Fitting a minibinder to flagellar protein D

An isoleucine on a loop of bacterial flagellar protein D, our target, lies against three hydrophobic side chains of an 85-residue helical minibinder. The structures and binding outcomes that follow are all computed, with no laboratory measurements behind them.

Target: MISVTRLNGKPITVNALLIETIEETPDTMITLITGKKIMVLEKVPETVNKVQQYVQSIGLISSQLLRTDSGGV

Starting binder: PSVKELASRIKDIVEREPSSSGFRRAAALGDAVIELGKREGIKAAMRDVKEELLDVEARAHENPRAMNQRAMVLVATMRRLRALQ

A model of the two together, with the target as the first chain:
Amino acid sequence: MISVTRLNGKPITVNALLIETIEETPDTMITLITGKKIMVLEKVPETVNKVQQYVQSIGLISSQLLRTDSGGV
Amino acid sequence: PSVKELASRIKDIVEREPSSSGFRRAAALGDAVIELGKREGIKAAMRDVKEELLDVEARAHENPRAMNQRAMVLVATMRRLRALQ
């Protein structure tokens, strides 16, 4: 889980492993693999850093899955 | 076994065996989901995997370590299913 802030100032936590994309539109928009979209006050670089730190803290399992070929179309 | 049954086994393994061995067994069930989806319907398998990912999102605070392992398997599985669409 990473801590982010909704546009209205409400603090929330997001499961970083479910994050598919982080985009600037012009605010930061987080899209989860479930299709859920969350607009946050943190800037894109800060949000990416939080995700990277979380993935590193939970270790190599996430890295191993990301390096496994999905068997493209 | 159905996609729902395989996903239930993934959940049970990661909750009972938070080891690398347990995770490898859970990942192998992800492969089984892919093969079942190829035989019985990719869209139906994706729907069932999405329901499981929604459960992961809803329950992450209760058992974050197990939900993280579920997420790793199910996210990889969803991406592989989408690549087959």
């Amino acid at each position: 889980m990473i801590s982010v802030t909704r546009l209205n100032g409400k603090p929330i936590t997001v499961n970083a492993l479910l994050i598919e994309t982080i985009e600037e539109t012009p605010d930061t928009m987080i899209t989860l693999i479930t299709g859920k979209k969350i607009m946050v006050l943190e800037k894109v670089p800060e949000t990416v850093n939080k995700v990277q730190q979380y993935v590193q803290s939970i270790g190599l399992i996430s890295s191993q899955l990301l390096r496994t070929d999905s068997g493209g179309v | 076994p159905s996609v729902k049954e395989l996903a239930s086994r993934i959940k049970d393994i990661v909750e009972r065996e938070p080891s690398s061995s347990g995770f490898r067994r859970a990942a192998a069930l992800g492969d089984a989901v892919i093969e079942l989806g190829k035989r019985e319907g990719i869209k139906a398998a994706m729907r069932d995997v999405k329901e499981e990912l929604l459960d992961v999102e809803a329950r992450a605070h209760e058992n974050p370590r197990a939900m993280n392992q579920r997420a790793m398997v199910l996210v990889a599985t969803m991406r592989r299913l989408r690549a087959l669409q």

That isoleucine is target Ile33. The site also offers hydrophobic Leu17 and Leu18, acidic Glu20 and basic Lys36, which the binder meets with helices 3 and 4. Each trial makes its replacements in the incumbent, the best binder so far.

Trial 1. Q: Binder Leu54 rests on target Thr34 and binder Arg82 pairs with target Glu20; binder Arg80 and Ala83 make no lasting contact. Does L54D+R80L+R82E+A83E strengthen or weaken the complex? A: It greatly weakens the predicted complex, and no reliable pose emerges. Charge repulsion from target Glu20 is one plausible cause.

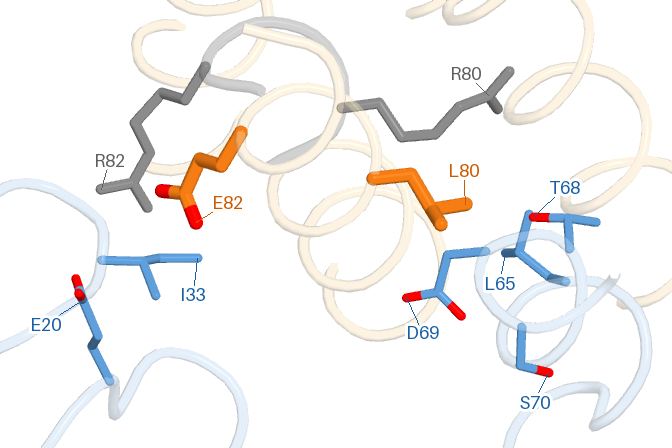
R80L and R82E with target Glu20 and Ile33; close-ups show old side chains in gray, new ones in orange and target residues in blue. Here and below, any dashes link polar atoms that lie close in one sampled model; the text follows the consensus of the predictions, so the two can differ.

Trial 2. Q: On binder helix 3, Leu53 leans on target Ile33, while binder Leu84 has no regular partner. Will L53K+L84K let the binder engage more strongly? A: No, far less strongly in the prediction, which finds no clear placement. Lysine's charge probably suits the oily isoleucine poorly.

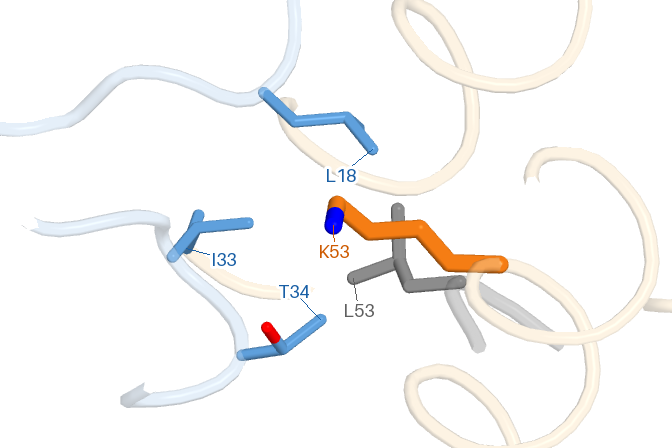
L53K with target Leu18, Ile33 and Thr34.

Trial 3. Q: Binder Glu57 touches target Leu18 and forms a salt bridge with target Lys36. The binder's Val75 meets target Ile33, its His61 grazes the surface, and its Arg80 is unengaged. Is E57V+H61T+V75L+R80T worse at binding than the incumbent? A: Yes, it is predicted to be far worse, with no convincing pose. Valine cannot keep the salt bridge, which may contribute.

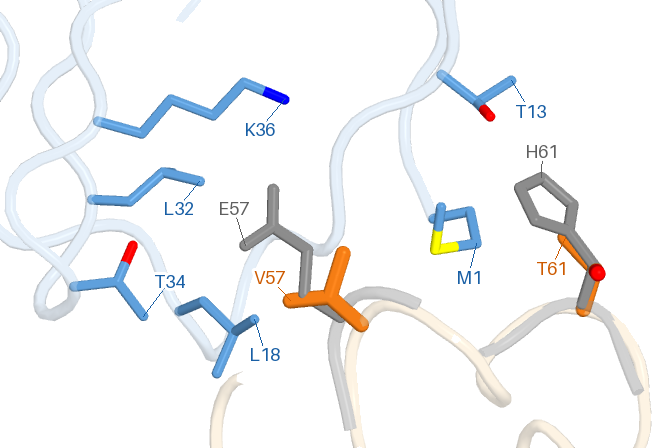
E57V and H61T with target Met1, Leu18 and Lys36.

Trial 4. Q: Binder Asn68 and Ala71 sit against target Leu17, the asparagine also hydrogen bonding to target Tyr54. Binder Met72 meets target Ile58, and binder Val56 brushes target Asn15. Would V56D+N68W+A71F+M72L lose grip? A: Yes, its modelled grip loosens sharply, leaving the pose uncertain. Two large rings may crowd target Leu17.

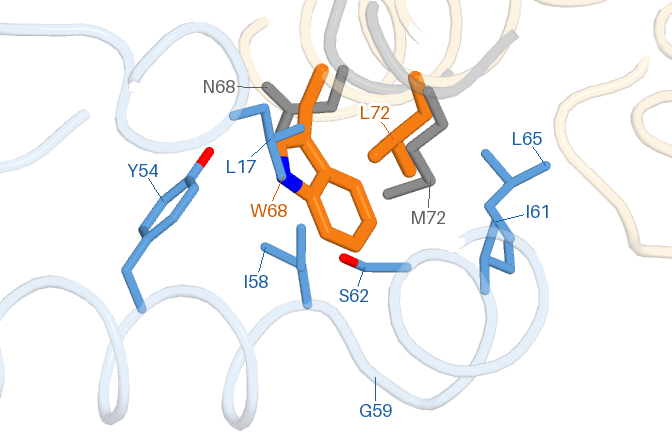
N68W and M72L with target Leu17, Tyr54 and Ile58.

Trial 5. Q: On binder helix 4, Arg79 skims target Ile19, Glu20 and Ile33, while binder Ala83 lacks a partner. Does R79S+A83W strengthen or weaken the complex? A: It weakens the computed complex severely, and no dependable pose remains. Such light contacts hardly explain this, though the arginine's charge may attract target Glu20.

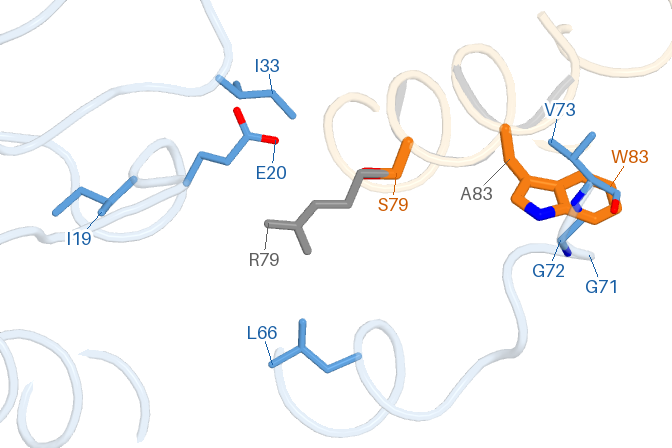
R79S and A83W with target Ile19, Glu20 and Ile33.

Trial 6. Q: Binder Ala71 and Met72 lie against target Leu17 and Ile58, respectively. Will A71M+M72W engage the target more strongly? A: No, predicted binding is much weaker and the placement unresolved. Both replacements are hydrophobic, so the likelier trouble is their size.

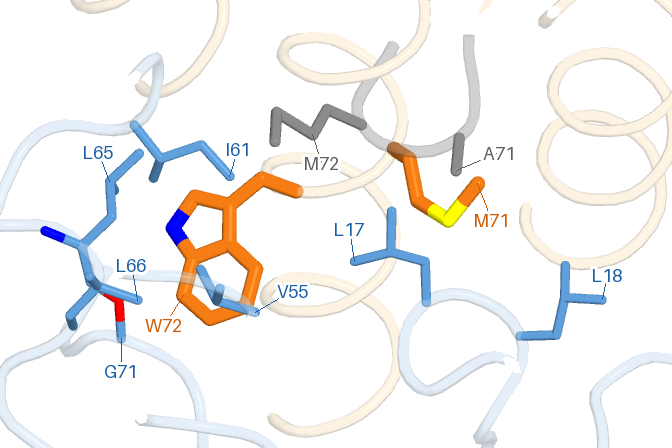
A71M and M72W with target Leu17, Leu18 and Ile61.

Trial 7. Q: Of binder Ser8, Leu53, Asn63 and Arg65, only the leucine holds a contact, with target Ile33. Is S8E+L53A+N63A+R65L a worse binder than the incumbent? A: Yes, it is predicted to be worse, without a trustworthy pose. Alanine may be too short to preserve the hydrophobic contact.

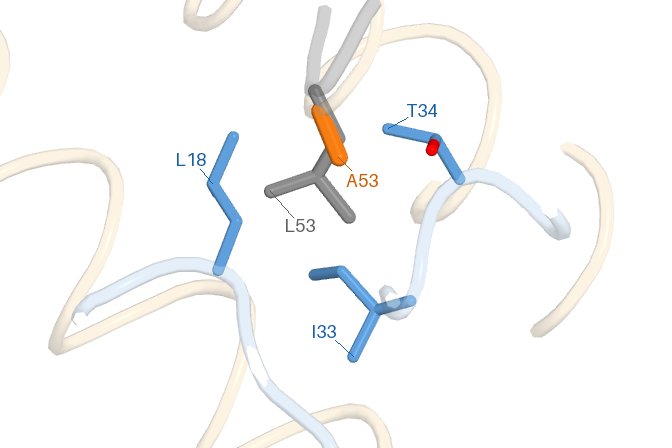
L53A with target Leu18, Ile33 and Thr34.

Trial 8. Q: Binder Asn68 and Ala71 share target Leu17, and the former bonds to target Tyr54. Would N68F+A71R lose grip? A: Yes, its expected grip is far looser, and it finds no definite position. Phenylalanine cannot make the side-chain hydrogen bond, and both newcomers probably need too much room.

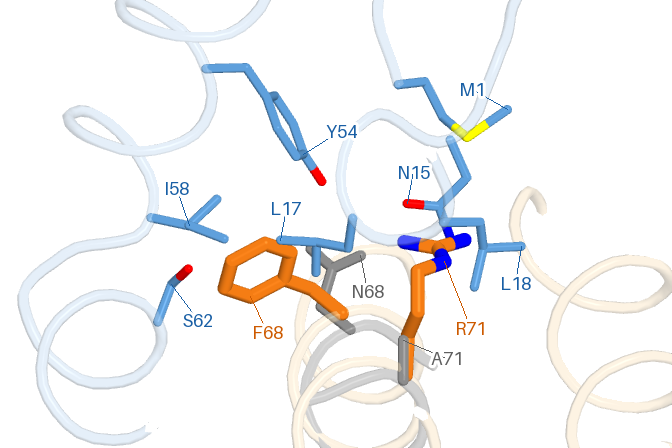
N68F and A71R with target Leu17, Leu18 and Tyr54.

Trial 9. Q: Phe23, on binder helix 2, touches target Leu65, and binder Met72 touches target Ile58. Does F23Y+M72S strengthen or weaken the complex? A: It weakens it greatly in the prediction, with no settled arrangement. Serine may miss methionine's long, flexible reach, although tyrosine's added hydroxyl could also matter.

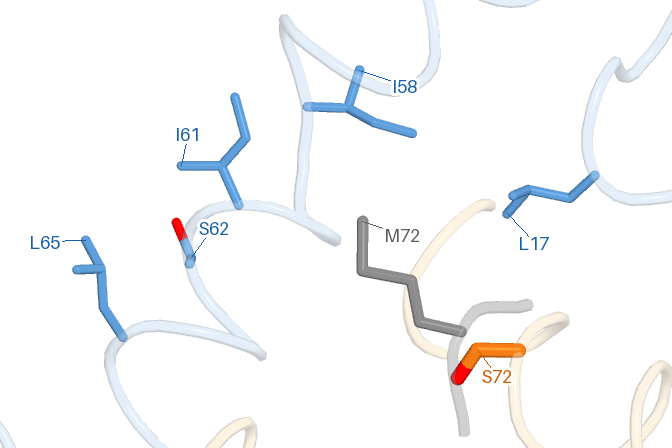
M72S with target Leu17, Ile58 and Leu65.

Trial 10. Q: Binder Leu53 presses on target Ile33; binder Val73 makes no consistent contact. Will L53D+V73I let the binder engage more strongly? A: No, modelled binding falls steeply and the pose is unclear. Designs with lysine, alanine and aspartate here all fare worse, suggesting that leucine's hydrophobic bulk matters.

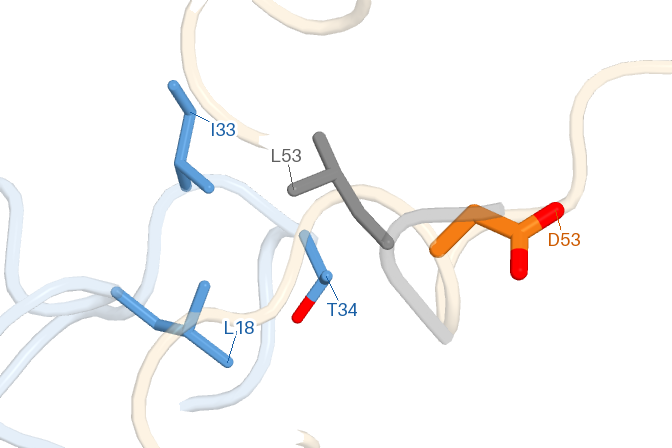
L53D with target Leu18, Ile33 and Thr34.

Trial 11. Q: Binder Leu54, Asn68, Met78 and Arg82 contact target Thr34, Tyr54, Ile33 and Glu20, respectively. Is L54V+N68H+M78L+R82P worse at binding than the incumbent? A: Yes, far worse by prediction, with no reliable placement. Proline removes a salt bridge and may distort helix 4, but any of the four could contribute.

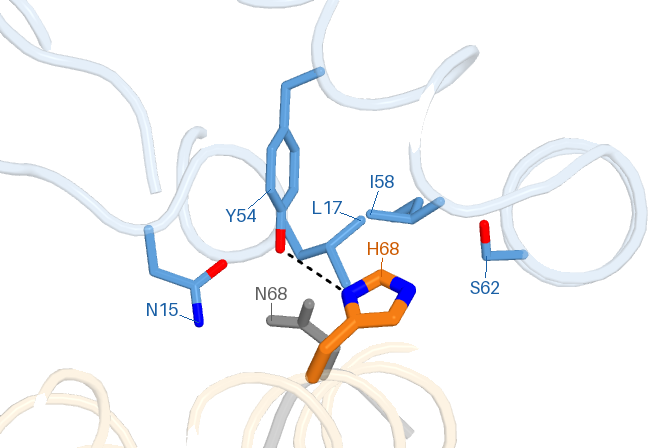
N68H with target Asn15, Leu17 and Tyr54.

Trial 12. Q: Met78, on binder helix 4, lies on target Ile33, while Ala32, on binder helix 2, has no lasting contact. Would A32E+M78Y lose grip? A: No, its predicted grip tightens, and it becomes the incumbent. Binder Tyr78 keeps the contact with target Ile33, and binder Arg79 gains a salt bridge to target Glu20. The broad ring may cover the isoleucine better, though its effect is not separated from that of A32E.

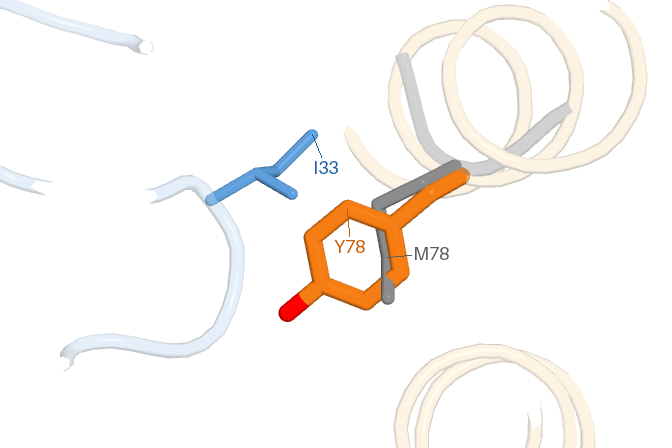
M78Y with target Ile33.

Trial 13. Q: Binder Arg79 and Arg82 now both pair with target Glu20. Does R79E+R82H strengthen or weaken the complex? A: It sharply weakens the modelled complex, leaving no credible pose. Glutamate probably repels the target's acid, and mostly neutral histidine is a poor substitute for arginine.

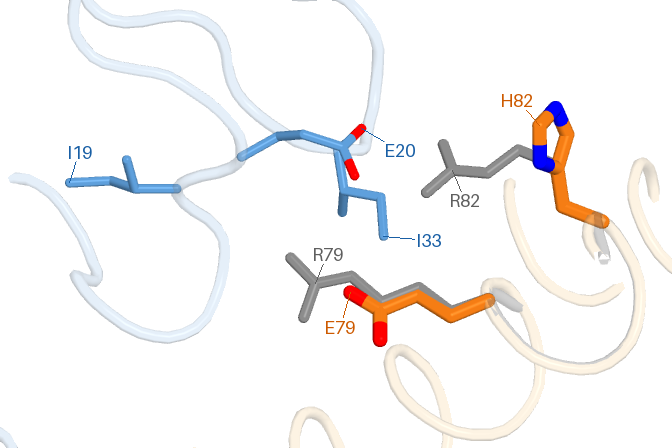
R79E and R82H with target Ile19, Glu20 and Ile33.

Trial 14. Q: Binder Lys50 lies along target Thr34 and hydrogen bonds to its backbone; binder Val75 meets target Ile33. Will K50A+V75R engage more strongly? A: No, far less strongly as computed, and its position is uncertain. Losing the hydrogen bond and pushing a long, charged side chain against isoleucine could both hurt.

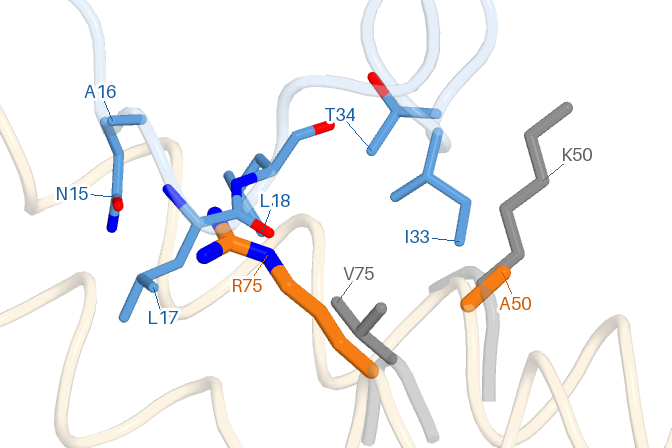
K50A and V75R with target Leu18, Ile33 and Thr34.

Trial 15. Q: Binder Tyr78 covers target Ile33, while binder Ile34 makes no regular contact. Is I34V+Y78M worse at binding than the incumbent? A: Yes, it is predicted to be worse. Methionine still reaches target Ile33, whose backbone gains a hydrogen bond from binder Arg82. However, binder Glu57 loses its hydrogen bond to target Thr34, and binder Arg79 its salt bridge. Tyrosine may help align these contacts, though I34V clouds the comparison.

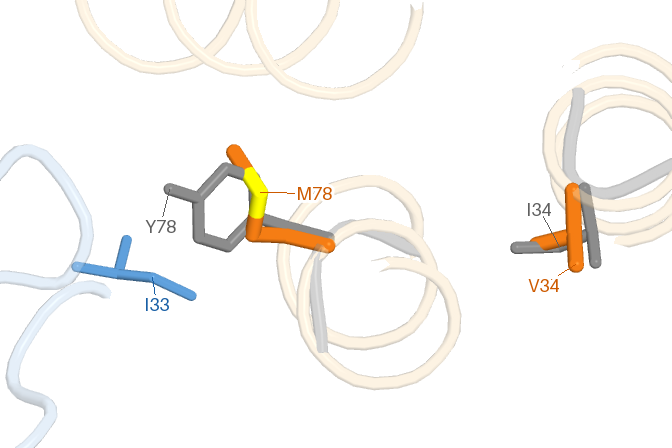
I34V and Y78M with target Ile33.

Trial 16. Q: Binder Leu54 rests on target Thr34, and binder Arg24 is unengaged. Would R24L+L54K lose grip? A: Yes, its computed grip loosens greatly. The new lysine still touches target Thr34, but binder Lys50 loses its backbone hydrogen bond there. Binder Met72 moves from target Leu60 to Ile58, and binder Asn68 gains a hydrogen bond to target Asn15. Two lysines one helical turn apart may repel each other and disturb the fit.

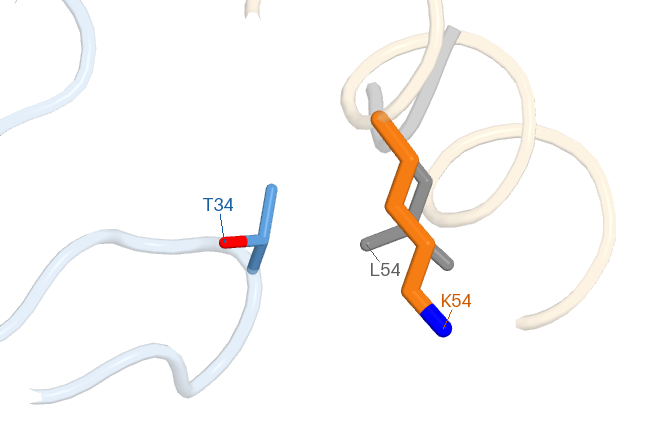
L54K with target Thr34.

Trial 17. Q: The binder's Ser8 in helix 1, Lys43 in helix 3, and Asn63 and Pro64 in a loop all lack stable target contacts. Does S8E+K43L+N63G+P64S strengthen or weaken the complex? A: It greatly strengthens the predicted complex, and all four replacements enter the incumbent. The pose shifts: binder Gly63 grazes target Met1, binder Ala60 leaves that residue, and binder Glu57 settles against target Lys36. A more flexible loop may let the helices seat better, but these small contact changes do not clearly explain the gain or single out a replacement.

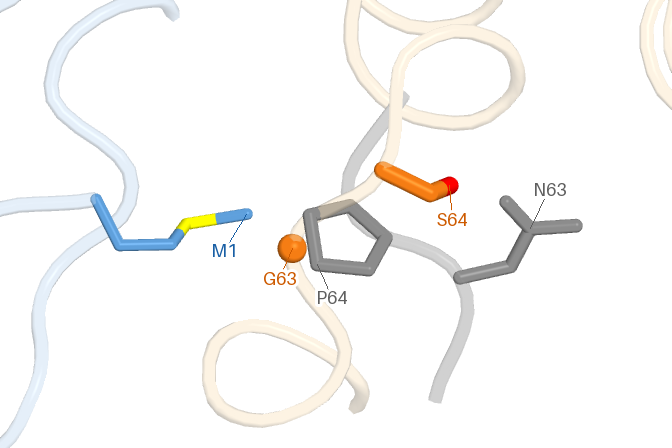
N63G and P64S with target Met1.

Trial 18. Q: Binder Val75 and Tyr78 both touch target Ile33; binder Val14 and Ala58 have no consistent partners. Will V14L+A58E+V75T+Y78M engage more strongly? A: No, expected binding is far weaker. Both contacts with target Ile33 survive, but the pose moves. Binder Lys50 and Glu57 lose their packing against target Thr34 and Lys36, respectively, and binder Arg79 loses its salt bridge. Polar threonine and the missing ring may seat the binder less well.

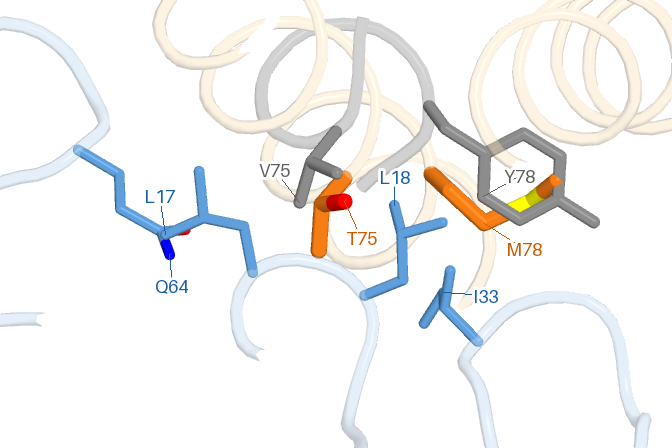
V75T and Y78M with target Leu17, Leu18 and Ile33.

Trial 19. Q: Binder Glu57 contacts target Leu18, Leu32, Thr34 and Lys36, and binder Ala60 meets target Thr13 and Val14. Binder Asn68 holds target Leu17 and Tyr54, and binder Val75 target Ile33. Is E57D+A60I+N68W+V75F worse at binding than the incumbent? A: Yes, it is predicted to be much worse, with no dependable pose. Aspartate may fall short of glutamate's partners while three larger side chains crowd the interface.

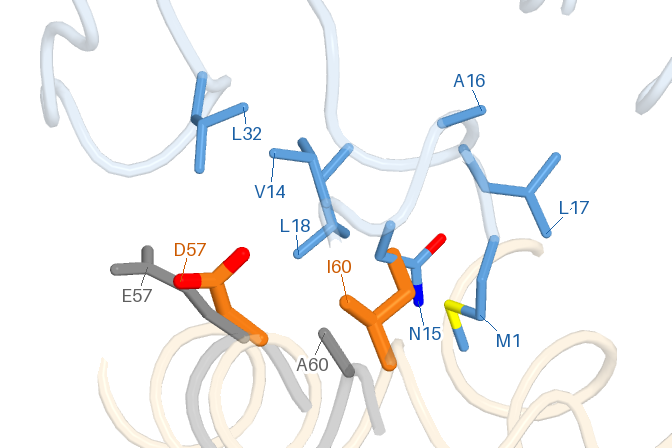
E57D and A60I with target Val14, Leu18 and Leu32.

The best design comes from trial 17. It carries S8E+A32E+K43L+N63G+P64S+M78Y, has a confidently modelled interface, and is predicted to bind far better than the start.

Final binder: PSVKELAERIKDIVEREPSSSGFRRAAALGDEVIELGKREGILAAMRDVKEELLDVEARAHEGSRAMNQRAMVLVATYRRLRALQ

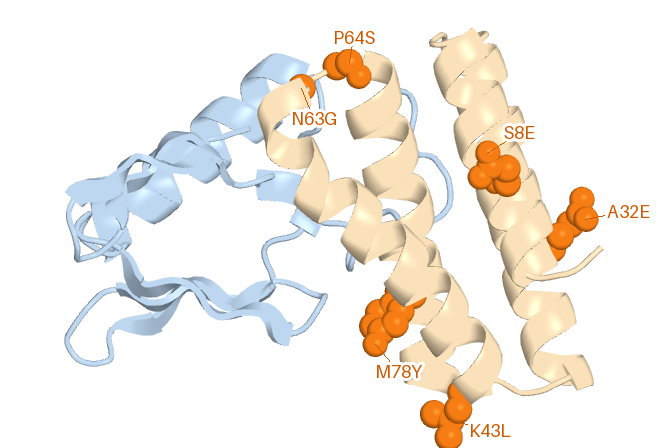
The final complex, with the target in pale blue, the binder in pale orange and side chains that differ from the start as orange spheres.

What does this target want? Since every trial combines replacements, preferences at single positions are inferences. On binder helix 4, the predictions favor compact Val75 and aromatic Tyr78 against target Ile33, with positive Arg79 and Arg82 facing target Glu20. They also favor small Ala71 on target Leu17, flexible Met72 on target Leu60, and Asn68 hydrogen bonding to target Tyr54.

On binder helix 3, they favor hydrophobic Leu53 and Leu54, Lys50 reaching the backbone of target Thr34, a small Ala60, and a Glu57 long enough to engage target Thr34 and Lys36. Glycine and serine in the following loop may help. They disfavor extra bulk at binder positions 68 and 71, charged or polar replacements for the hydrophobic residues around target Ile33 and Thr34, and loss of positive charge opposite target Glu20.